Researcher: The target is a DUF7296 domain-containing protein from Bacillales.

Target sequence: MSLKYYTAHQNNSGGYFIQNNDVRETVIIQANNVEDALKKLEMITEDYSEYCPCCGERWSEYWDDEDGTEQPMIYGENVYETSPTMFRESAIIYHADGRKEIVVHESKGDI

Starting binder: NREEQRRFFEREFRKIAQIKRQIRDLIRRYRRELAANGGRLSEANQEDFLKILRYLLRRIRKVRRRIRARAQQ

Predicted structure:
């Protein structure tokens, strides 16, 4: 049974993302199945939840690929090979072995 | 069974709603960045905005195909 990556996106309720050492614009979770990934996501985001009547929940159960991917992905592209643009600036990967990995792409100079 | 089928359609329609919300939020962010940068974004940012939008639209089409296939059973 191989581990897969499951990619979730934070909604920018109120016009911002919460970005710190626990959560980023994109949260990627390595797990055995989507059910395990959801449990981990709920634990990770428990303290960063927000409901906005116009926008809904900050964290949704939406996954880029519900079957998982072999590599960490953001919007269908490998997170390590994504071009640095303002739309893909930050991700955090929760590896199955317990490592937390923050990937930050800065688009300074491209405006 | 019928309960399993109902849960399938509810889940798939929820995915469509969430993808539409992502599209709305992407467009909203694009407009905010334009305003913050004097109505200009780099060619790379504009191209990536369109790339992400096309990806999200492909995701909607995929979910709709799954819904149609299951509805024919």
């Amino acid at each position: 049974m191989s581990l897969k990556y499951y990619t979730a996106h934070q909604n920018n309720s109120g016009g911002y993302f919460i970005q710190n050492n626990d959560v980023r614009e994109t949260v990627i979770i390595q797990a055995n199945n989507v059910e395990d990934a959801l449990k981990k996501l709920e634990m990770i985001t428990e303290d960063y939840s927000e409901y906005c009547p116009c926008c809904g929940e900050r964290w949704s159960e939406y996954w880029d690929d519900e079957d998982g991917t072999e590599q960490p992905m953001i919007y269908g592209e490998n997170v390590y090979e994504t071009s640095p643009t303002m739309f893909r600036e930050s991700a955090i990967i929760y590896h199955a072995d317990g490592r937390k990995e923050i990937v930050v792409h800065e688009s300074k100079g491209d405006i | 069974n019928r309960e399993e089928q109902r849960r399938f359609f509810e889940r798939e329609f929820r995915k469509i709603a969430q993808i539409k919300r992502q599209i709305r939020d992407l467009i909203r962010r694009y407009r905010r960045e334009l305003a913050a940068n004097g109505g200009r974004l780099s060619e790379a940012n504009q191209e990536d905005f369109l790339k992400i939008l096309r990806y999200l639209l492909r995701r909607i089409r995929k979910v709709r195909r799954r819904i149609r296939a299951r509805a024919q059973q």

All structures and binding outcomes here are predictions from modelled complexes, not measurements.

What does Lys15His/Arg29Glu/Asn37Asp/Asn45Glu do to the binder?

Modeller: Predicted binding is weaker. Binder Arg29 pairs with the target's Glu25, lies against its Phe17 and Phe87, and hydrogen-bonds to its Met86 backbone. Glutamate keeps only Phe87, while binder His15 loses a salt bridge to target Glu66. Added negative charge probably suits this acidic surface poorly.

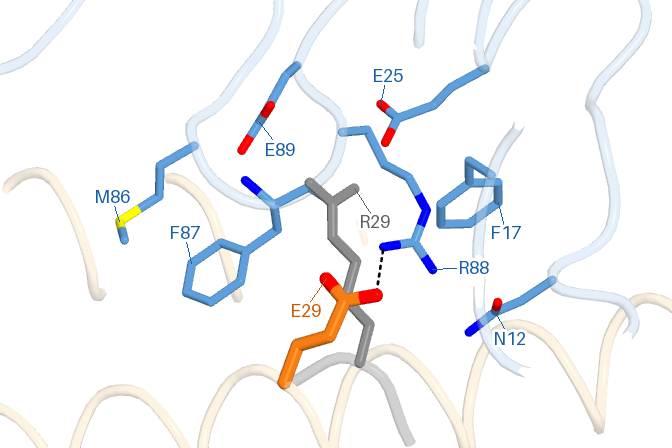
Arg29Glu near target Glu25 and Phe87, with the old side chain gray, the new one orange and target residues blue. Here and below, any dashes link polar atoms that lie close in one sampled model; the text follows the consensus of the predictions, so the two can differ.

Researcher: And Asp25Ser/Tyr30His/Ile52Tyr, again on the starting binder?

Modeller: It is far less likely to bind, by the model, which cannot place it reliably. Binder Ile52 fits among target Tyr75, Phe87 and Arg88, where tyrosine may be too bulky, though the other substitutions could contribute.

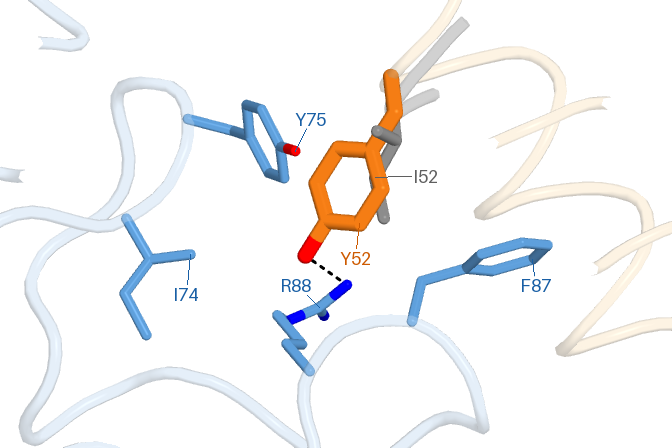
Ile52Tyr beside target Tyr75, Phe87 and Arg88.

Researcher: What about Asp25Asn alone, in the first helix?

Modeller: The predicted effect is positive, making this the best design so far. Aspartate only grazes the target, whereas asparagine hydrogen-bonds to its Glu61. Shedding the charge plausibly eases the approach to that acid.

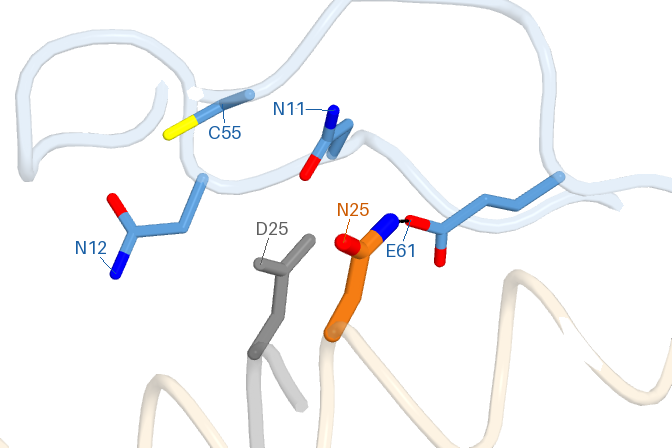
Asp25Asn near target Asn11, Cys55 and Glu61.

Researcher: Building on that, Arg11Asn/Leu26Asn/Lys51Arg/Tyr55Gln?

Modeller: Predicted binding is much weaker. Binder position 26 loses its hydrophobic contact with target Phe87, position 55 its bond to target Asp64, and Asn25 its bond to target Glu61. A new bond from binder Arg51 to target Tyr75 apparently cannot compensate.

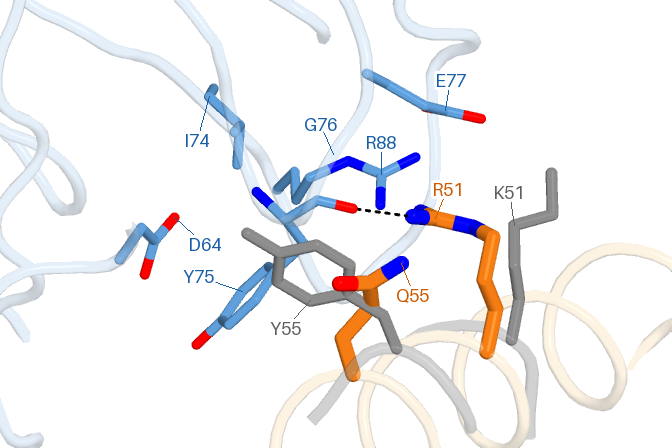
Lys51Arg/Tyr55Gln near target Asp64, Tyr75 and Glu77.

Researcher: How does Arg11His/Arg32Leu/Glu33Ile/Asn45Asp fare?

Modeller: It is predicted to diminish binding. Binder Ile33 and Asp45 both reach target Phe87, but the binder shifts and loses contacts with target Glu61 and Glu66. No single cause can be separated out.

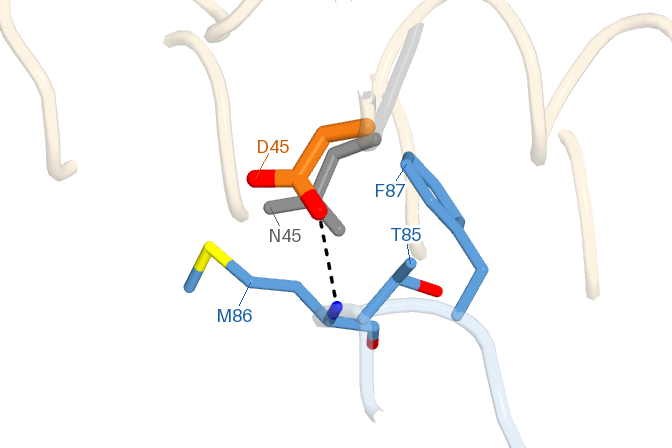
Asn45Asp near target Met86 and Phe87, with the old binder overlaid on the new pose.

Researcher: And Lys15Arg?

Modeller: Predicted binding is essentially unchanged, so lysine stays. Both long, positive side chains lie against target Glu66, and arginine's salt bridge there brings no evident benefit.

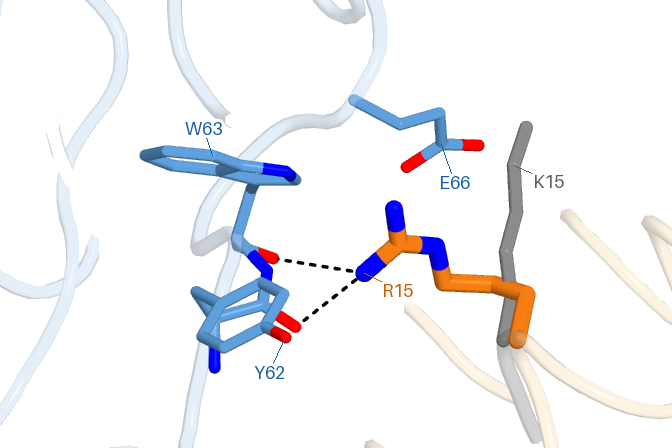
Lys15Arg beside target Tyr62 and Glu66.

Researcher: What happens with Tyr30Phe/Leu41Met/Ser42Gly/Arg59Asp?

Modeller: The predicted effect is negative. Binder Arg59 hydrogen-bonds to the backbone of target Asp64, whereas aspartate brings a like charge close to it. The binder's loop, at 41 and 42, also loses its hold on target Ile111. Either could matter.

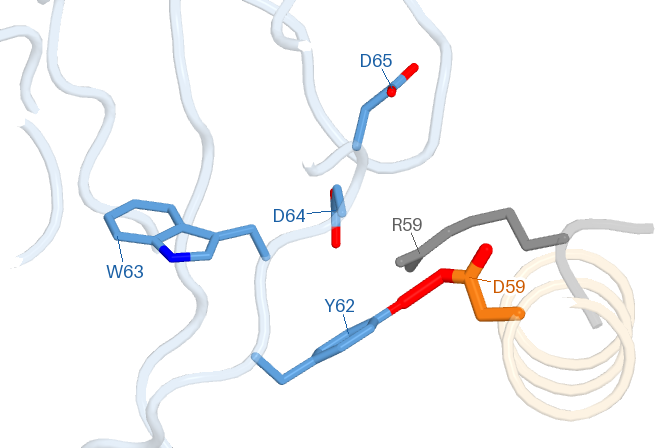
Arg59Asp near target Tyr62 and Asp64.

Researcher: And the step Glu33Tyr/Tyr55Phe/Arg61Ala/Val63Ser?

Modeller: Predicted binding is stronger, and all four carry forward. Binder Tyr33 still touches target Met86, adding a bond to its backbone and contact with neighbouring Phe87. Binder Phe55 stays on target Tyr75 and trades a hydrogen bond to target Asp64 for packing. Positions 61 and 63 make no lasting contact, so the aromatics are likelier contributors, though neither is isolated.

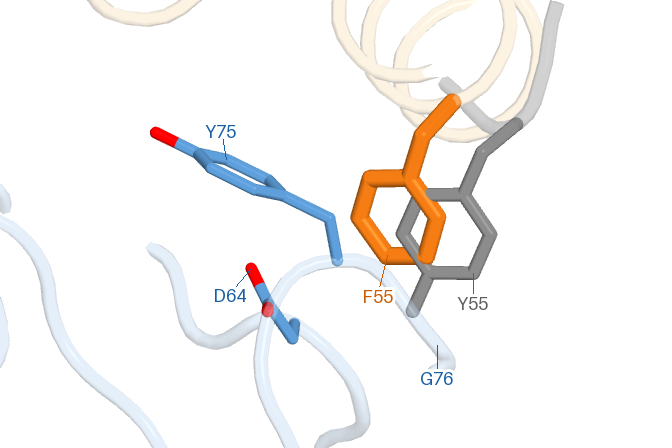
Tyr55Phe against target Asp64, Tyr75 and Gly76.

Researcher: From there, Lys15Arg/Leu41Tyr/Asn45Tyr/Lys51Tyr?

Modeller: The model makes this less likely to bind. Binder position 41 leaves target Phe87, and both position 45 and Tyr33 lose hydrogen bonds to the target's Met86 backbone. The added rings may fit poorly around that loop.

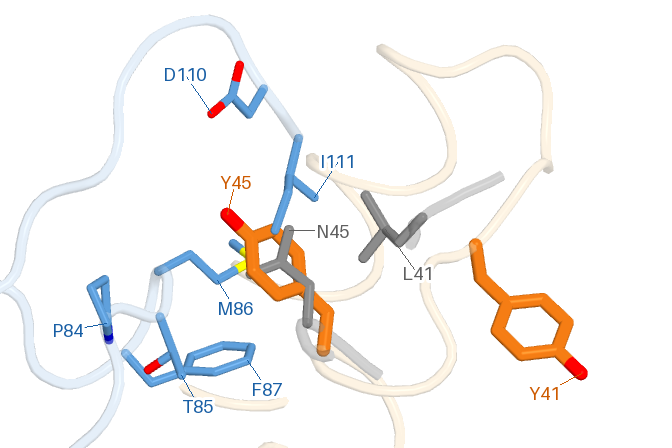
Leu41Tyr/Asn45Tyr near target Met86, Phe87 and Ile111.

Researcher: What about Arg21Glu/Arg29Lys/Lys51Asp/Ile52Leu?

Modeller: The predicted effect is strongly negative. Binder Lys29 preserves the salt bridge to target Glu25 but loses the target's Phe17 and Met86, suggesting that charge alone cannot replace arginine's broad hydrogen-bonding tip. The new acids also forfeit a bond to target Cys55 and a salt bridge to target Glu77.

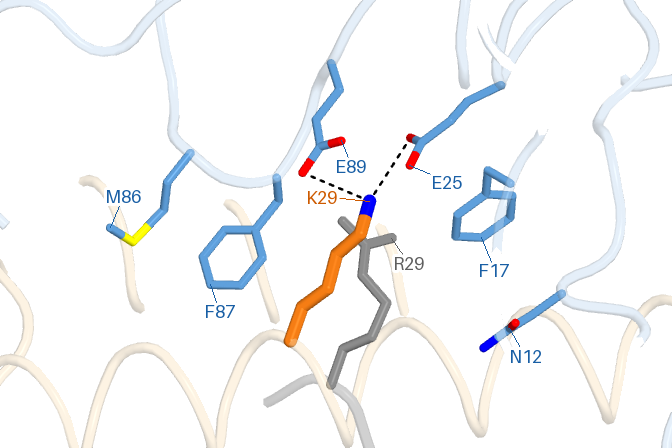
Arg29Lys among target Phe17, Glu25, Met86 and Phe87.

Researcher: And Ile19Leu/Arg21Leu/Phe49Tyr/Arg59Leu?

Modeller: Predicted binding stays about level, and none is kept. Binder positions 19 and 49 retain their aromatic partners, target Tyr62 and Phe87. Leucines at 21 and 59 exchange polar bonds for packing, perhaps an even trade.

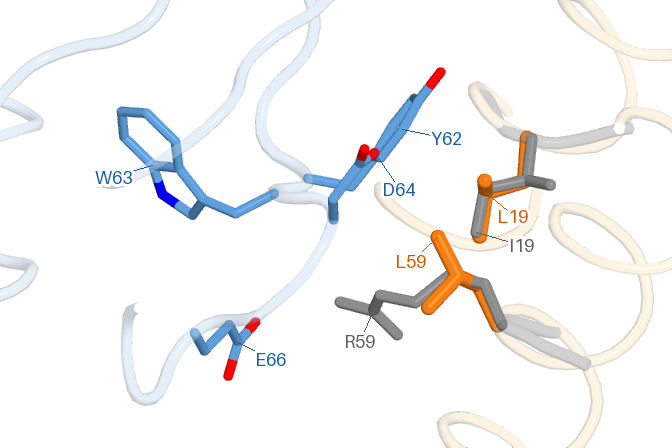
Ile19Leu/Arg59Leu around target Tyr62 and Trp63.

Researcher: Ser42Asn, in the loop?

Modeller: The predicted effect is neutral, so serine remains. The hydrogen bond to target Ile111 joins two backbones, which probably explains why either side chain serves.

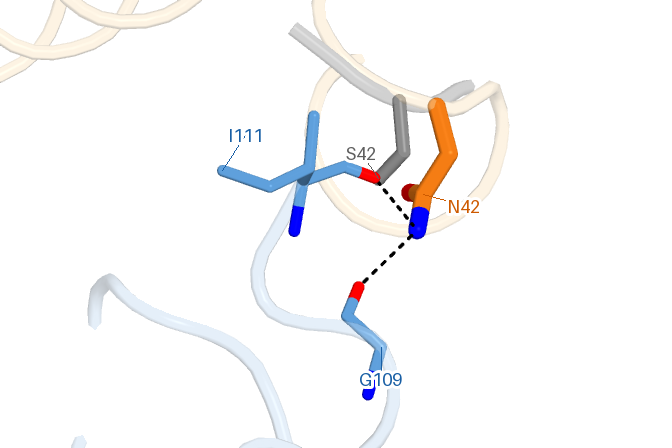
Ser42Asn beside target Gly109 and Ile111.

Researcher: How about Lys15Phe/Arg29His/Arg59Glu/Lys62Pro?

Modeller: Predicted binding is weaker. Binder His29 keeps much of arginine's packing but not its salt bridge to target Glu25, and positions 15 and 59 lose theirs to target Glu66. Proline may also distort the second helix.

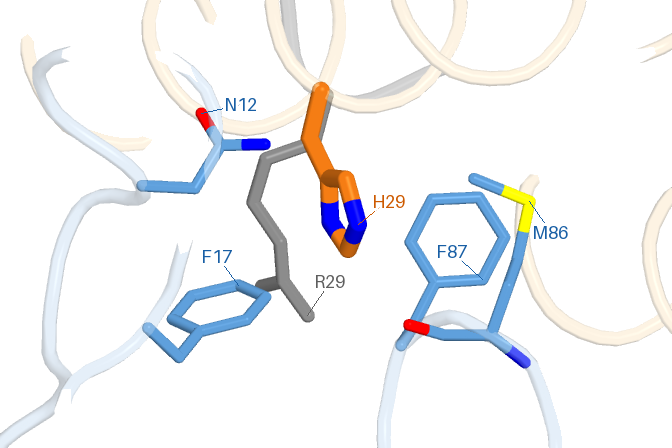
Arg29His near target Phe17, Met86 and Phe87, with the old binder overlaid on the new pose.

Researcher: And Arg29Leu/Phe49Met/Ile52Leu?

Modeller: This step is predicted to diminish binding. Binder positions 49 and 52 keep their partners, but Leu29 touches only target Phe87, with no salt bridge or backbone bond. That points toward the missing arginine without proving it.

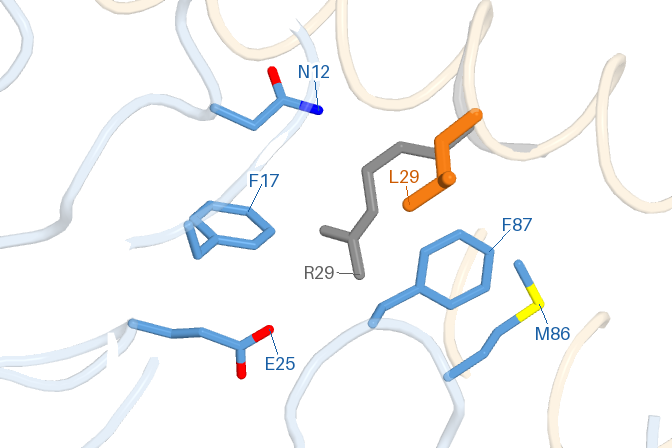
Arg29Leu near target Glu25, Met86 and Phe87.

Researcher: What does Asn37Phe/Lys51Thr/Arg59Leu do?

Modeller: It is predicted to boost binding and becomes the best design so far. Binder position 37 moves from target Ile111 onto Met86, and Leu59 settles against target Tyr62 and Asp64. This packing seemingly outweighs lost salt bridges to target Glu66 and Glu77. Arg59Leu also appears in a neutral step, so it cannot simply take the credit.

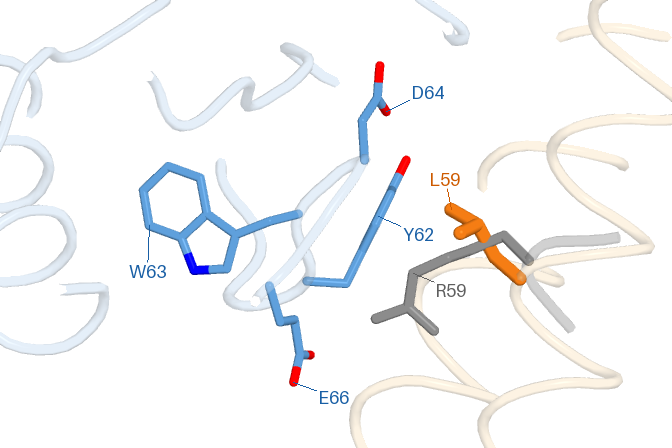
Arg59Leu near target Tyr62, Asp64 and Glu66.

Researcher: On that design, Leu26Arg?

Modeller: Predicted binding is far weaker. Arginine gains a salt bridge to target Glu25 and hydrogen bonds to target Tyr75 and Phe87, yet leucine's packing against Phe87 disappears, as does binder Tyr33's bond to target Met86. Burying a charge here may cost more than the new bonds repay.

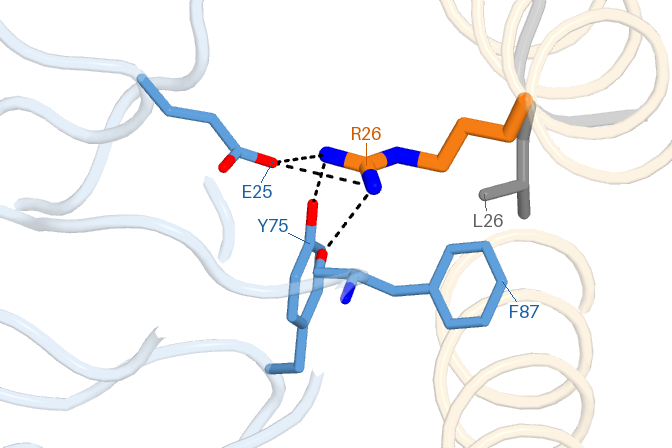
Leu26Arg among target Glu25, Tyr75 and Phe87.

Researcher: And Arg14Tyr/Tyr33Leu/Leu41Val/Phe55Arg?

Modeller: By the model, it is much less likely to bind. Binder position 14 loses its salt bridge to target Glu61, Leu33 lacks tyrosine's bond to target Met86, and the shorter Val41 no longer reaches that loop. Binder Arg55 pairs with target Asp64, apparently too little to offset this.

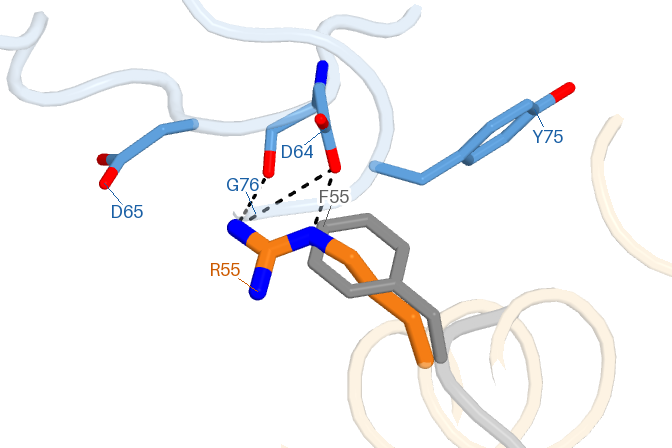
Phe55Arg near target Asp64 and Tyr75.

Researcher: What about Leu59Glu?

Modeller: The predicted effect is sharply negative. Leucine's packing against target Tyr62 and Asp64 is gone, and the new carboxylate sits near target Asp65, where repulsion is likely.

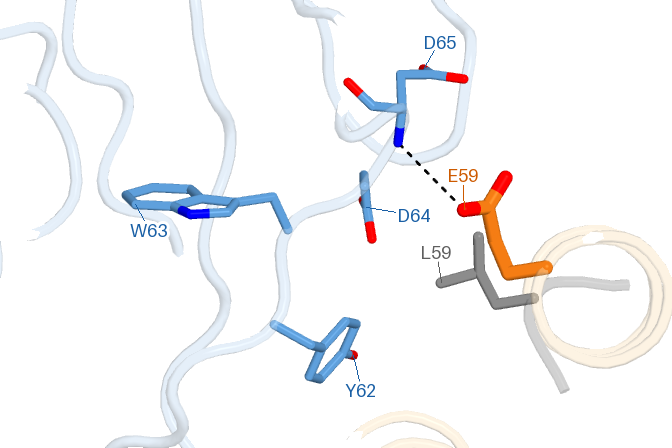
Leu59Glu near target Tyr62, Asp64 and Asp65.

Researcher: And Leu59Phe?

Modeller: It is predicted to diminish binding greatly. The ring touches target Tyr62 but not Asp64, and binder Gln18 loses its own contact with that tyrosine. Shape may matter, though these modest changes do not fully explain so large a drop.

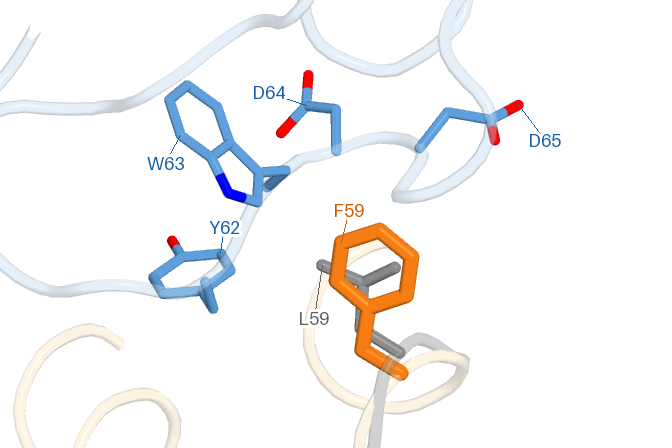
Leu59Phe beside target Tyr62 and Asp64.

Researcher: Which design is best overall?

Modeller: The one carrying Asp25Asn/Glu33Tyr/Asn37Phe/Lys51Thr/Tyr55Phe/Arg59Leu/Arg61Ala/Val63Ser, whose predicted binding is far stronger than the starting binder's, with a confidently modelled interface.

Its sequence: NREEQRRFFEREFRKIAQIKRQIRNLIRRYRRYLAAFGGRLSEANQEDFLTILRFLLRLIAKSRRRIRARAQQ

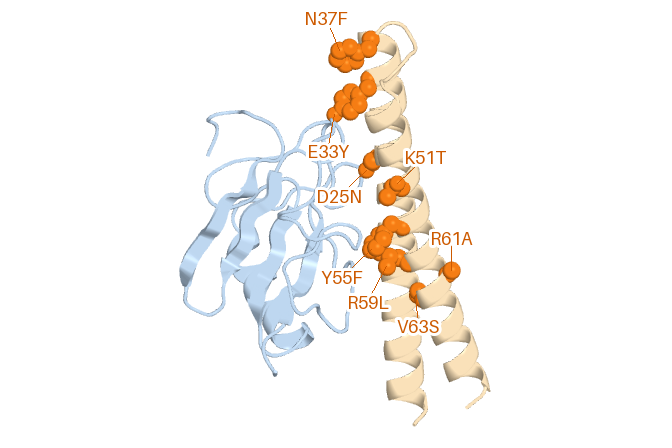
The final complex, with the target pale blue, the binder pale orange and side chains that differ from the start as orange spheres.

Researcher: So what does this target want from a binder?

Modeller: The predictions favor hydrophobic cover over target Met86 and Phe87, from binder Leu26, Tyr33, Phe37, Leu41, Phe49 and Ile52. Binder Arg29, Tyr33 and Asn45 hydrogen-bond to that loop's backbone, and Arg29 also pairs with target Glu25. Around target Tyr62 and Tyr75, they favor binder Ile19, a ring at 55 and leucine at 59. Elsewhere, they favor neutral asparagine over aspartate at 25, and the best design keeps positive side chains at 14 and 15 facing target Glu61 and Glu66.

The clearest things to avoid are arginine at binder position 26 and glutamate or phenylalanine at 59. Replacing Arg29 or adding acids opposite the target's acidic loops also looks unfavorable, although the evidence on Arg29 comes only from combined substitutions.